# Mutating a minibinder against a bacterial alpha/beta fold hydrolase

A binder for this bacterial alpha/beta fold hydrolase faces a mixed chemical problem. The site combines greasy side chains with polar groups and stretches of backbone, and burying a polar group costs energy unless something replaces the water around it.

Target sequence: MLGLSLGGVVAQWLGIHVPERVDRLVLSNTAAYLGPANQWDRPILELLEAPDMQGTAETFLNNWFPAHMLRGDNEVVEGFRRTLLATRREGVAGSWAAVRDVDQRRTAALIQNPTLVIAGEHDTVTSADHGKELAATVPGARLTVLPTVHMANVEGQTEFLAAVVAFLAEGA

Starting binder: SFDVRVVEDDDGNVSVVEVSDGDVEVQVYFDPGGMLSFVLNIRADRPLSEDELYRILQEAMDEATERGLPLFLAVVVDRRPRS

All structures and outcomes below were computed, and none has been checked by experiment. Each mutant was compared with the parent sequence, meaning the best binder up to that point. Mutations are always in the binder.

## Mutant 1

Glutamate in place of Tyr54, asparagine for Leu57, leucine for Phe72 and lysine for Ala74 together came out far behind in the prediction. No reliable complex emerged. Tyr54 had rested on target Leu161 and Val165, with Leu57 nearby, so polar replacements may have suited that greasy patch poorly. The parent was kept.

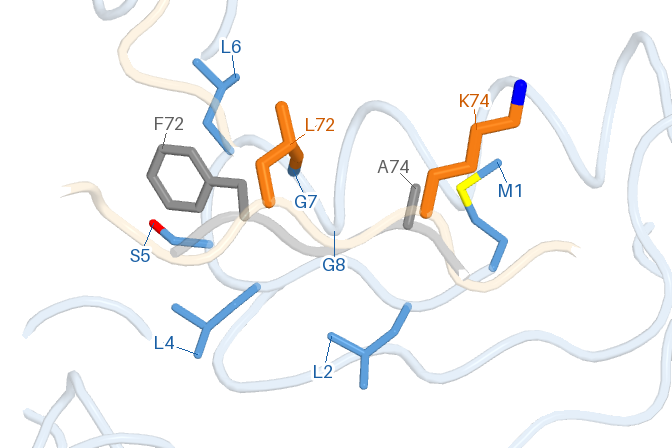
Leu72 and Lys74 near target Met1, Leu2 and Leu4 to Gly8, with old side chains gray, new ones orange and target residues blue. In every panel, a dashed line is a polar contact in that particular model; the description keeps to bonds found in a majority of the models.

## Mutant 2

Arginine in place of Glu50 left predicted binding about the same, and was not adopted. Its contacts slid from target Val165 and Ala169 to Ala166 and Ala169. Reversing the charge apparently mattered little beside these uncharged residues.

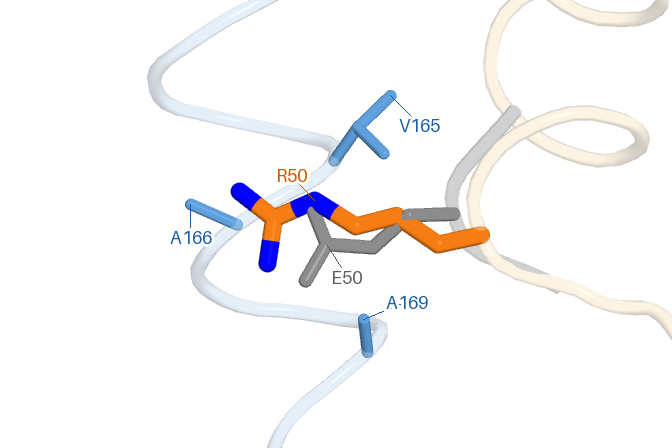
Arg50 beside target Val165, Ala166 and Ala169.

## Mutant 3

Serine in place of Leu53, alanine for Asp62 and tyrosine for Phe72 were disfavored by the calculation and dropped. The binder's placement became uncertain. Leu53 had covered target Val165 and Leu168, Asp62 had hydrogen-bonded to target Gln157, and Phe72 had met target Leu4. Disturbing any of these could have contributed.

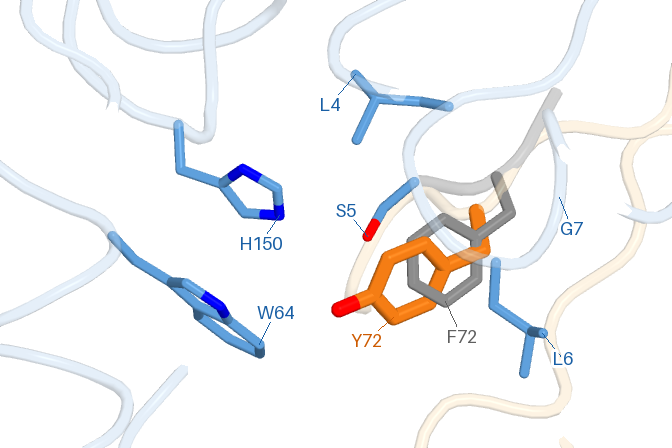
Tyr72 with target Leu4 to Gly7, Trp64 and His150.

## Mutant 4

With tryptophan in place of Glu50, predicted binding was weaker, so the parent stood. The ring kept target Val165 but lost Ala169, although binder Val76 gained contact with target Met1. A broad, rigid side chain perhaps fitted here less easily than flexible glutamate or arginine.

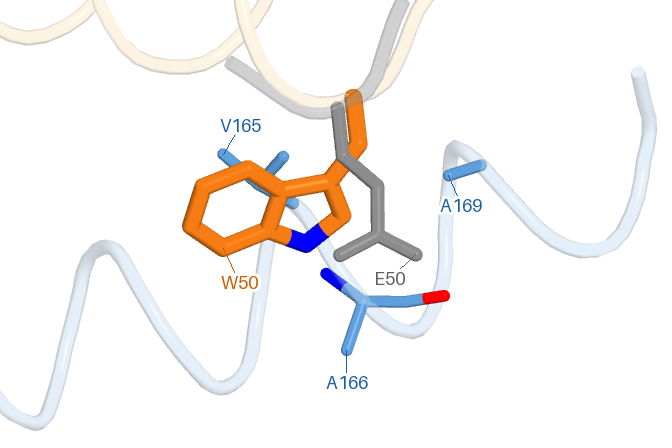
Trp50 near target Val165, Ala166 and Ala169.

## Mutant 5

Methionine in place of both Arg67 and Leu69, with serine for Arg79, made little difference to the prediction and was not retained. Met67 formed a backbone hydrogen bond to target Thr83, while Met69 stayed peripheral. Position 79 lost its salt bridge to target Asp23, but binder Arg82 took it over, possibly offsetting the loss.

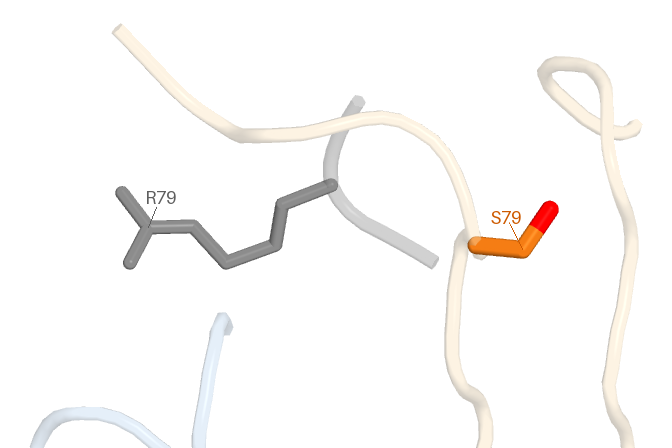
The Arg79-to-serine mutation, with the old binder overlaid on the new pose and no target residue close enough to draw.

## Mutant 6

Isoleucine in place of Leu69 and Leu73, plus arginine for Leu71, came out level in the prediction. Arg71 reached target Leu6 and hydrogen-bonded to Ser95, and Ile73 met target Met1, Gly7 and Val10. However, backbone hydrogen bonds from binder position 73 to target Gly3 and from binder Gly68 to target Thr83 disappeared. Gains and losses seemingly cancelled, and the parent remained.

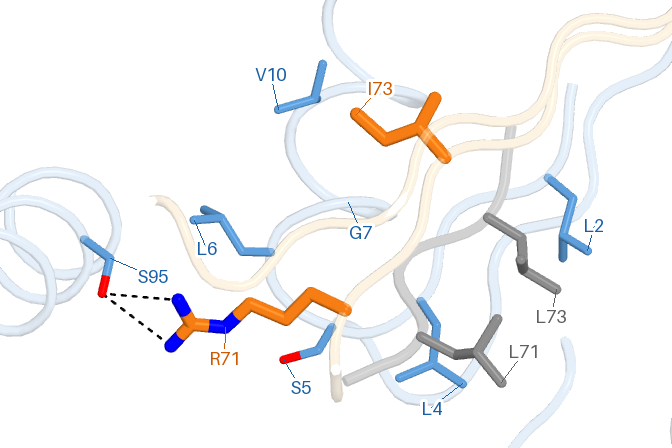
Ile73 and Arg71 among target Leu2, Leu4 to Gly7, Val10 and Ser95.

## Mutant 7

Glutamate in place of Phe72 was predicted to boost binding. Phenylalanine had simply leaned on target Leu4, whereas glutamate hydrogen-bonded to the backbone of target Leu4, Ser5, Leu6 and Gly7. A carboxylate can accept hydrogen bonds from a run of backbone NH groups, which probably explained the gain.

Other contacts shifted too: binder Leu73 reached target Phe160, and binder Ala74 lost its backbone pairing with target Leu2. This mutant became the parent sequence.

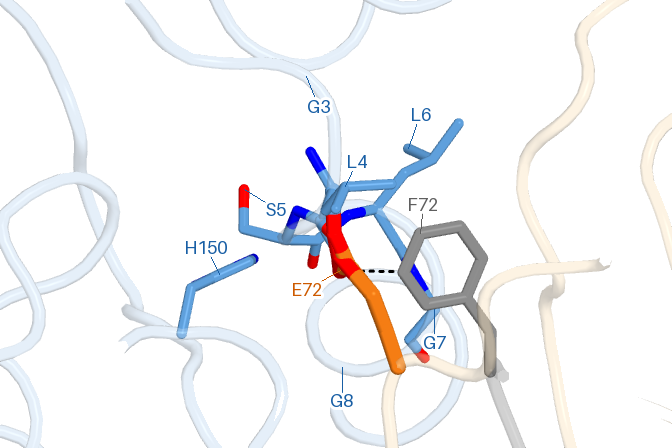
Glu72 beside target Gly3 to Gly8 and His150.

## Mutant 8

Asparagine in place of Gln58 was neutral in the calculation and was left out. The shorter amide kept target Leu161 and added a hydrogen bond to Gln157, while binder Pro70 lost touch with target Met151. An extra hydrogen bond did not guarantee a better prediction.

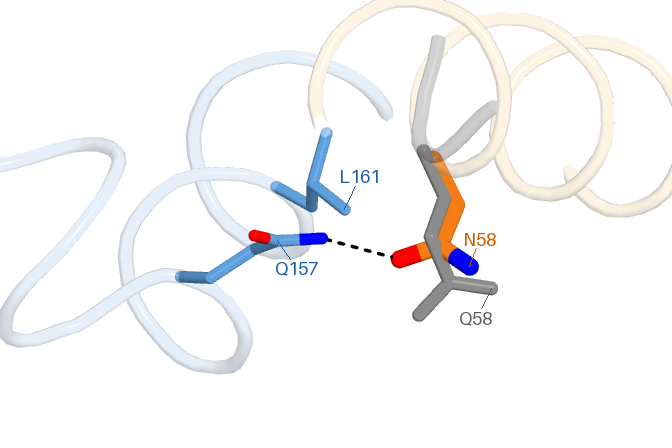
Asn58 with target Gln157 and Leu161.

## Mutant 9

Phenylalanine in place of Leu36, glycine for Leu53 and methionine for Leu57 were predicted to diminish binding sharply, and were discarded. No dependable pose was found. Glycine removed the side chain covering target Val165, Leu168 and Ala169 and may have loosened the binder's helix, though the other mutations could share the blame.

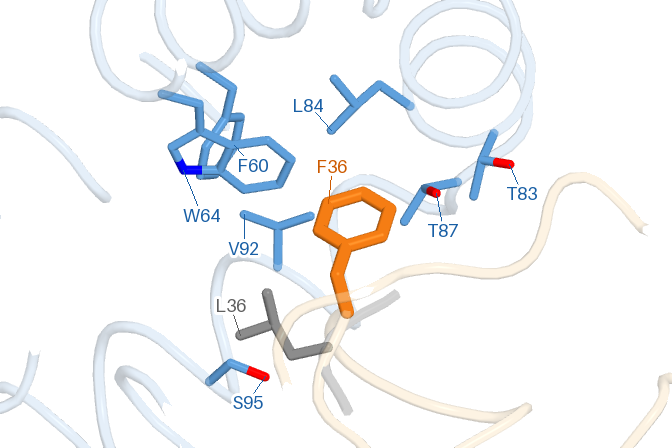
Phe36 with target Phe60, Trp64, Thr83, Leu84, Thr87, Val92 and Ser95.

## Mutant 10

Tryptophan in place of Glu50, now in the Glu72 parent, again came out behind in the prediction and was set aside. As before, it touched target Val165 but gave up Ala169, supporting the inference of an awkward fit.

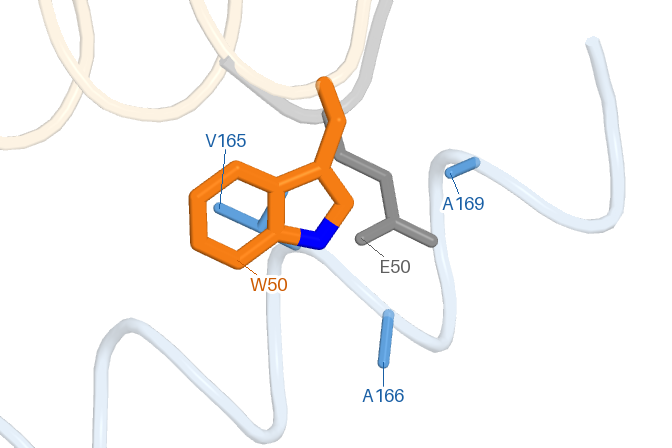
Trp50 alongside target Val165, Ala166 and Ala169.

## Mutant 11

With methionine in place of Val39, alanine for Glu50, histidine for Leu73 and isoleucine for Val75, predicted binding was stronger. Met39 reached target Leu14, which valine had only grazed, while Ala50 largely withdrew from the interface. His73 left target Phe160 for Ser5 and Asn29, hydrogen-bonded to His150 and paired its backbone with Ser28. Ile75 paired with the backbone of target Val26 and traded Leu168 for Val164.

Histidine plausibly suited those polar neighbors, and the backbone pairing suggested a binder strand joining the target's sheet. No mutation could be credited alone, and all four were carried forward.

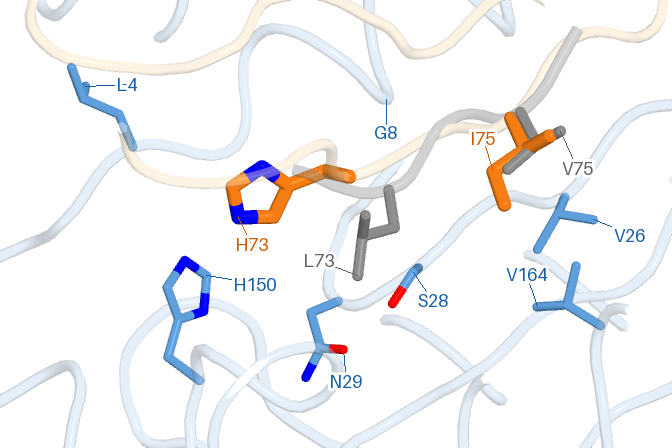
His73 and Ile75 with target Leu4, Gly8, Val26, Ser28, Asn29, His150 and Val164.

## Mutant 12

Valine in place of both Ala50 and Tyr54, with tryptophan for Leu53, was heavily disfavored by the calculation and rejected. Val50 touched target Val165, but Trp53 lost target Ala169 and Val54 lost Leu161. Binder Met61 also came away from target Phe160 and Leu161. All the replacements were hydrophobic, so shape was the likelier problem.

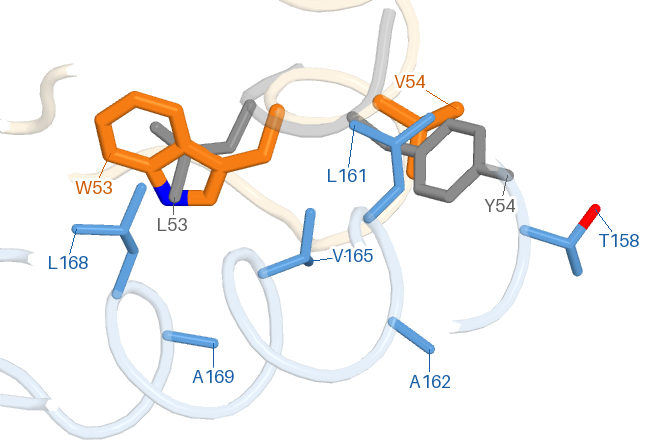
Trp53 and Val54 facing target Thr158, Leu161, Ala162, Val165, Leu168 and Ala169.

## Mutant 13

Glycine in place of Leu53, threonine for Leu57, leucine for Met61 and valine for Ala74 fell far behind in the prediction, leaving the parent unchanged. The complex could not be modelled convincingly. Leu53's hydrophobic contacts were again removed, and a branched side chain at 74 may have crowded target Gly7, Gly8 and Ala11.

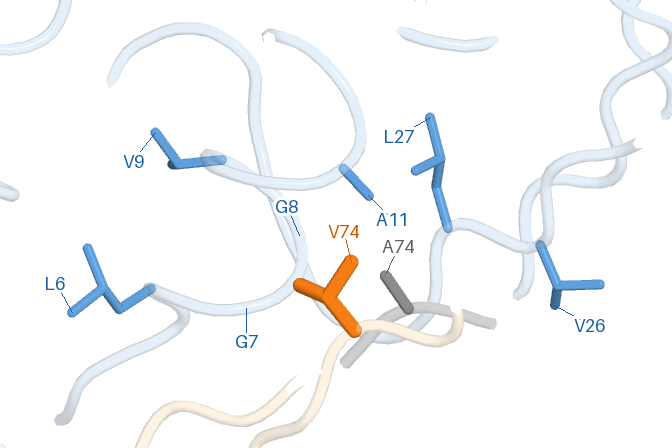
Val74, with the mutant overlaid on the earlier design's pose, near target Leu6 to Val9, Ala11, Val26 and Leu27.

## Mutant 14

Glycine in place of both Phe38 and Ala74, with lysine for Arg79, came out far ahead in the prediction and became the parent sequence. Neither glycine made much contact. Lys79 kept the backbone pairing with target Arg21 and exchanged contact with Glu20 for Asp23. Binder His73 gained target Met151 and a hydrogen bond to the His150 backbone, and binder Ile75 reached target Phe160.

Trimming side chains near target Gly7 may have let the binder settle closer, but the contacts did not fully explain so large a gain.

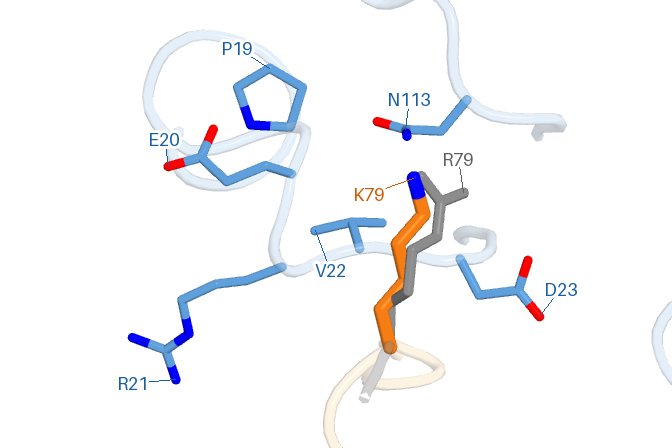
Lys79 with target Pro19 to Asp23 and Asn113.

## Mutant 15

Leucine in place of Gly34 and Gly68, valine for Leu69 and tyrosine for Glu72 gave weaker predicted binding and were not kept. Leu34 met target Ser95, and Tyr72 met target Asn153. Leu68 touched target Gly79 but lost the backbone bond to Thr83, while binder Pro70 left target Trp64 and binder His73 lost its recent gains. The loop had probably been displaced. Glu72 was only lightly engaged in this parent, so its removal was not an obvious cause.

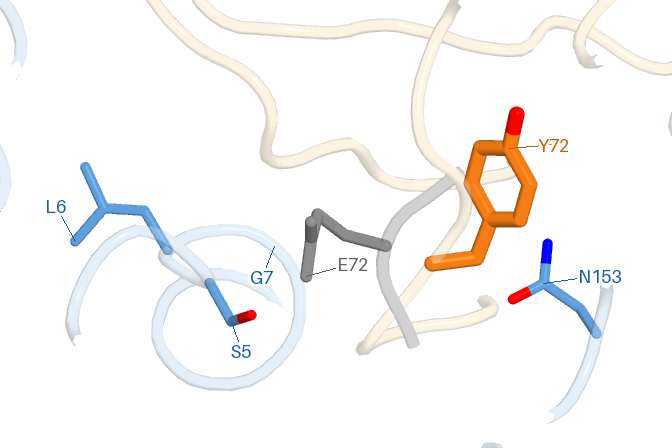
Tyr72 near target Ser5, Leu6, Gly7 and Asn153.

## Mutant 16

Glutamate in place of Gln58 left the prediction essentially unchanged, and glutamine stayed. Both lay against target Leu161, suggesting that charge mattered little there. Binder His73 lost its contacts with the target's His150 backbone and Met151 without clear cost, which cautioned against crediting them for the earlier gain.

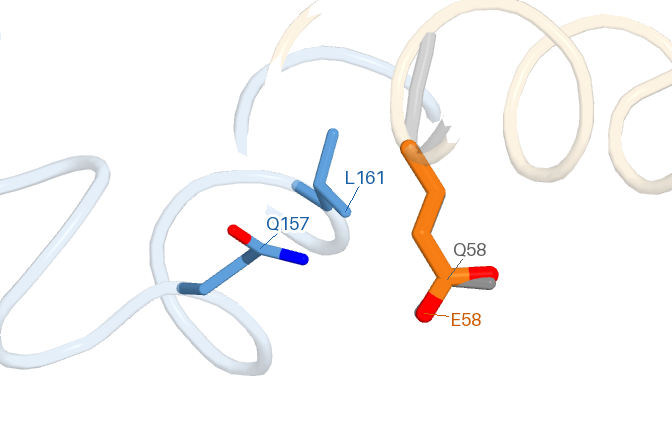
Glu58 beside target Gln157 and Leu161.

## Mutant 17

Isoleucine in place of Ser37, lysine for Val76 and glutamine for Arg80 were predicted to diminish binding greatly, and were dropped. Ile37 lost serine's hydrogen bond to the target Leu6 backbone. Lys76 left target Ala11 and Leu25, keeping Val22 and touching Met1, and binder Met39 lost target Ala11 and Leu14. A charge in this greasy patch was a plausible culprit. Gln80 removed a like-charge pairing with target Arg21, but any benefit was outweighed.

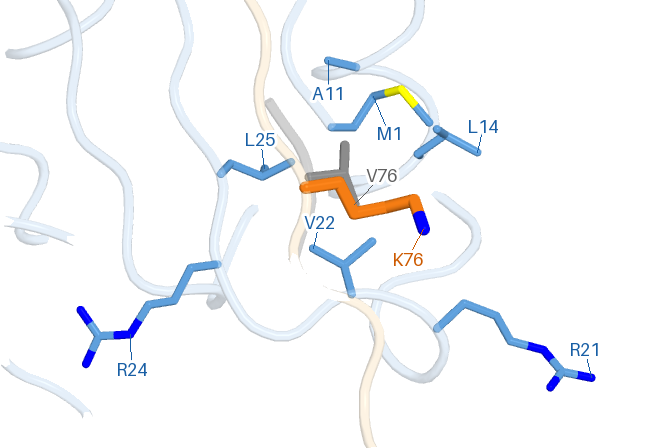
Lys76 with target Met1, Ala11, Leu14, Arg21, Val22, Arg24 and Leu25.

## The resulting binder

Mutant 14 was the best overall, far ahead of the start in the prediction and with a confidently modelled interface. It carried Gly38, Met39, Ala50, Glu72, His73, Gly74, Ile75 and Lys79.

Final binder: SFDVRVVEDDDGNVSVVEVSDGDVEVQVYFDPGGMLSGMLNIRADRPLSADELYRILQEAMDEATERGLPLEHGIVVDKRPRS

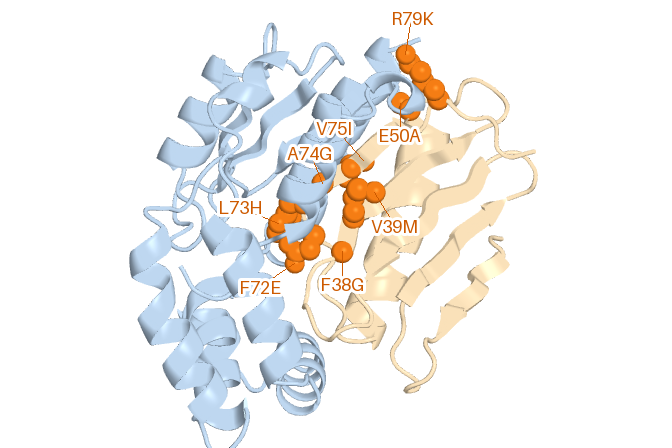
The whole final complex, with the target pale blue, the binder pale orange and side chains that differ from the start as orange spheres.

## What this target wants from a binder

The predictions favored well-fitted hydrophobic side chains at binder Leu53, Tyr54 and Met61, covering the target helix from Phe160 to Ala169. Binder Met39 and Val76 covered a second greasy patch around target Ala11, and binder Leu36 and Pro70 sat against target Trp64.

The favored design also paired backbones, with binder His73, Ile75, Val77 and Lys79 running along target Ser28 to Arg21. It put polar groups near target Ser5 and Leu6, through binder Ser37 and His73, and tiny residues at binder 38 and 74 beside target Gly7. Glutamate at binder 72 was the only isolated improvement, although its hydrogen bonds did not persist.

Binder positions 50 and 58 tolerated changes of charge, but tryptophan at 50 was disfavored. The predictions also argued against shrinking or enlarging Leu53, replacing Tyr54, or putting a charge at 76, though those warnings came only from combined mutations.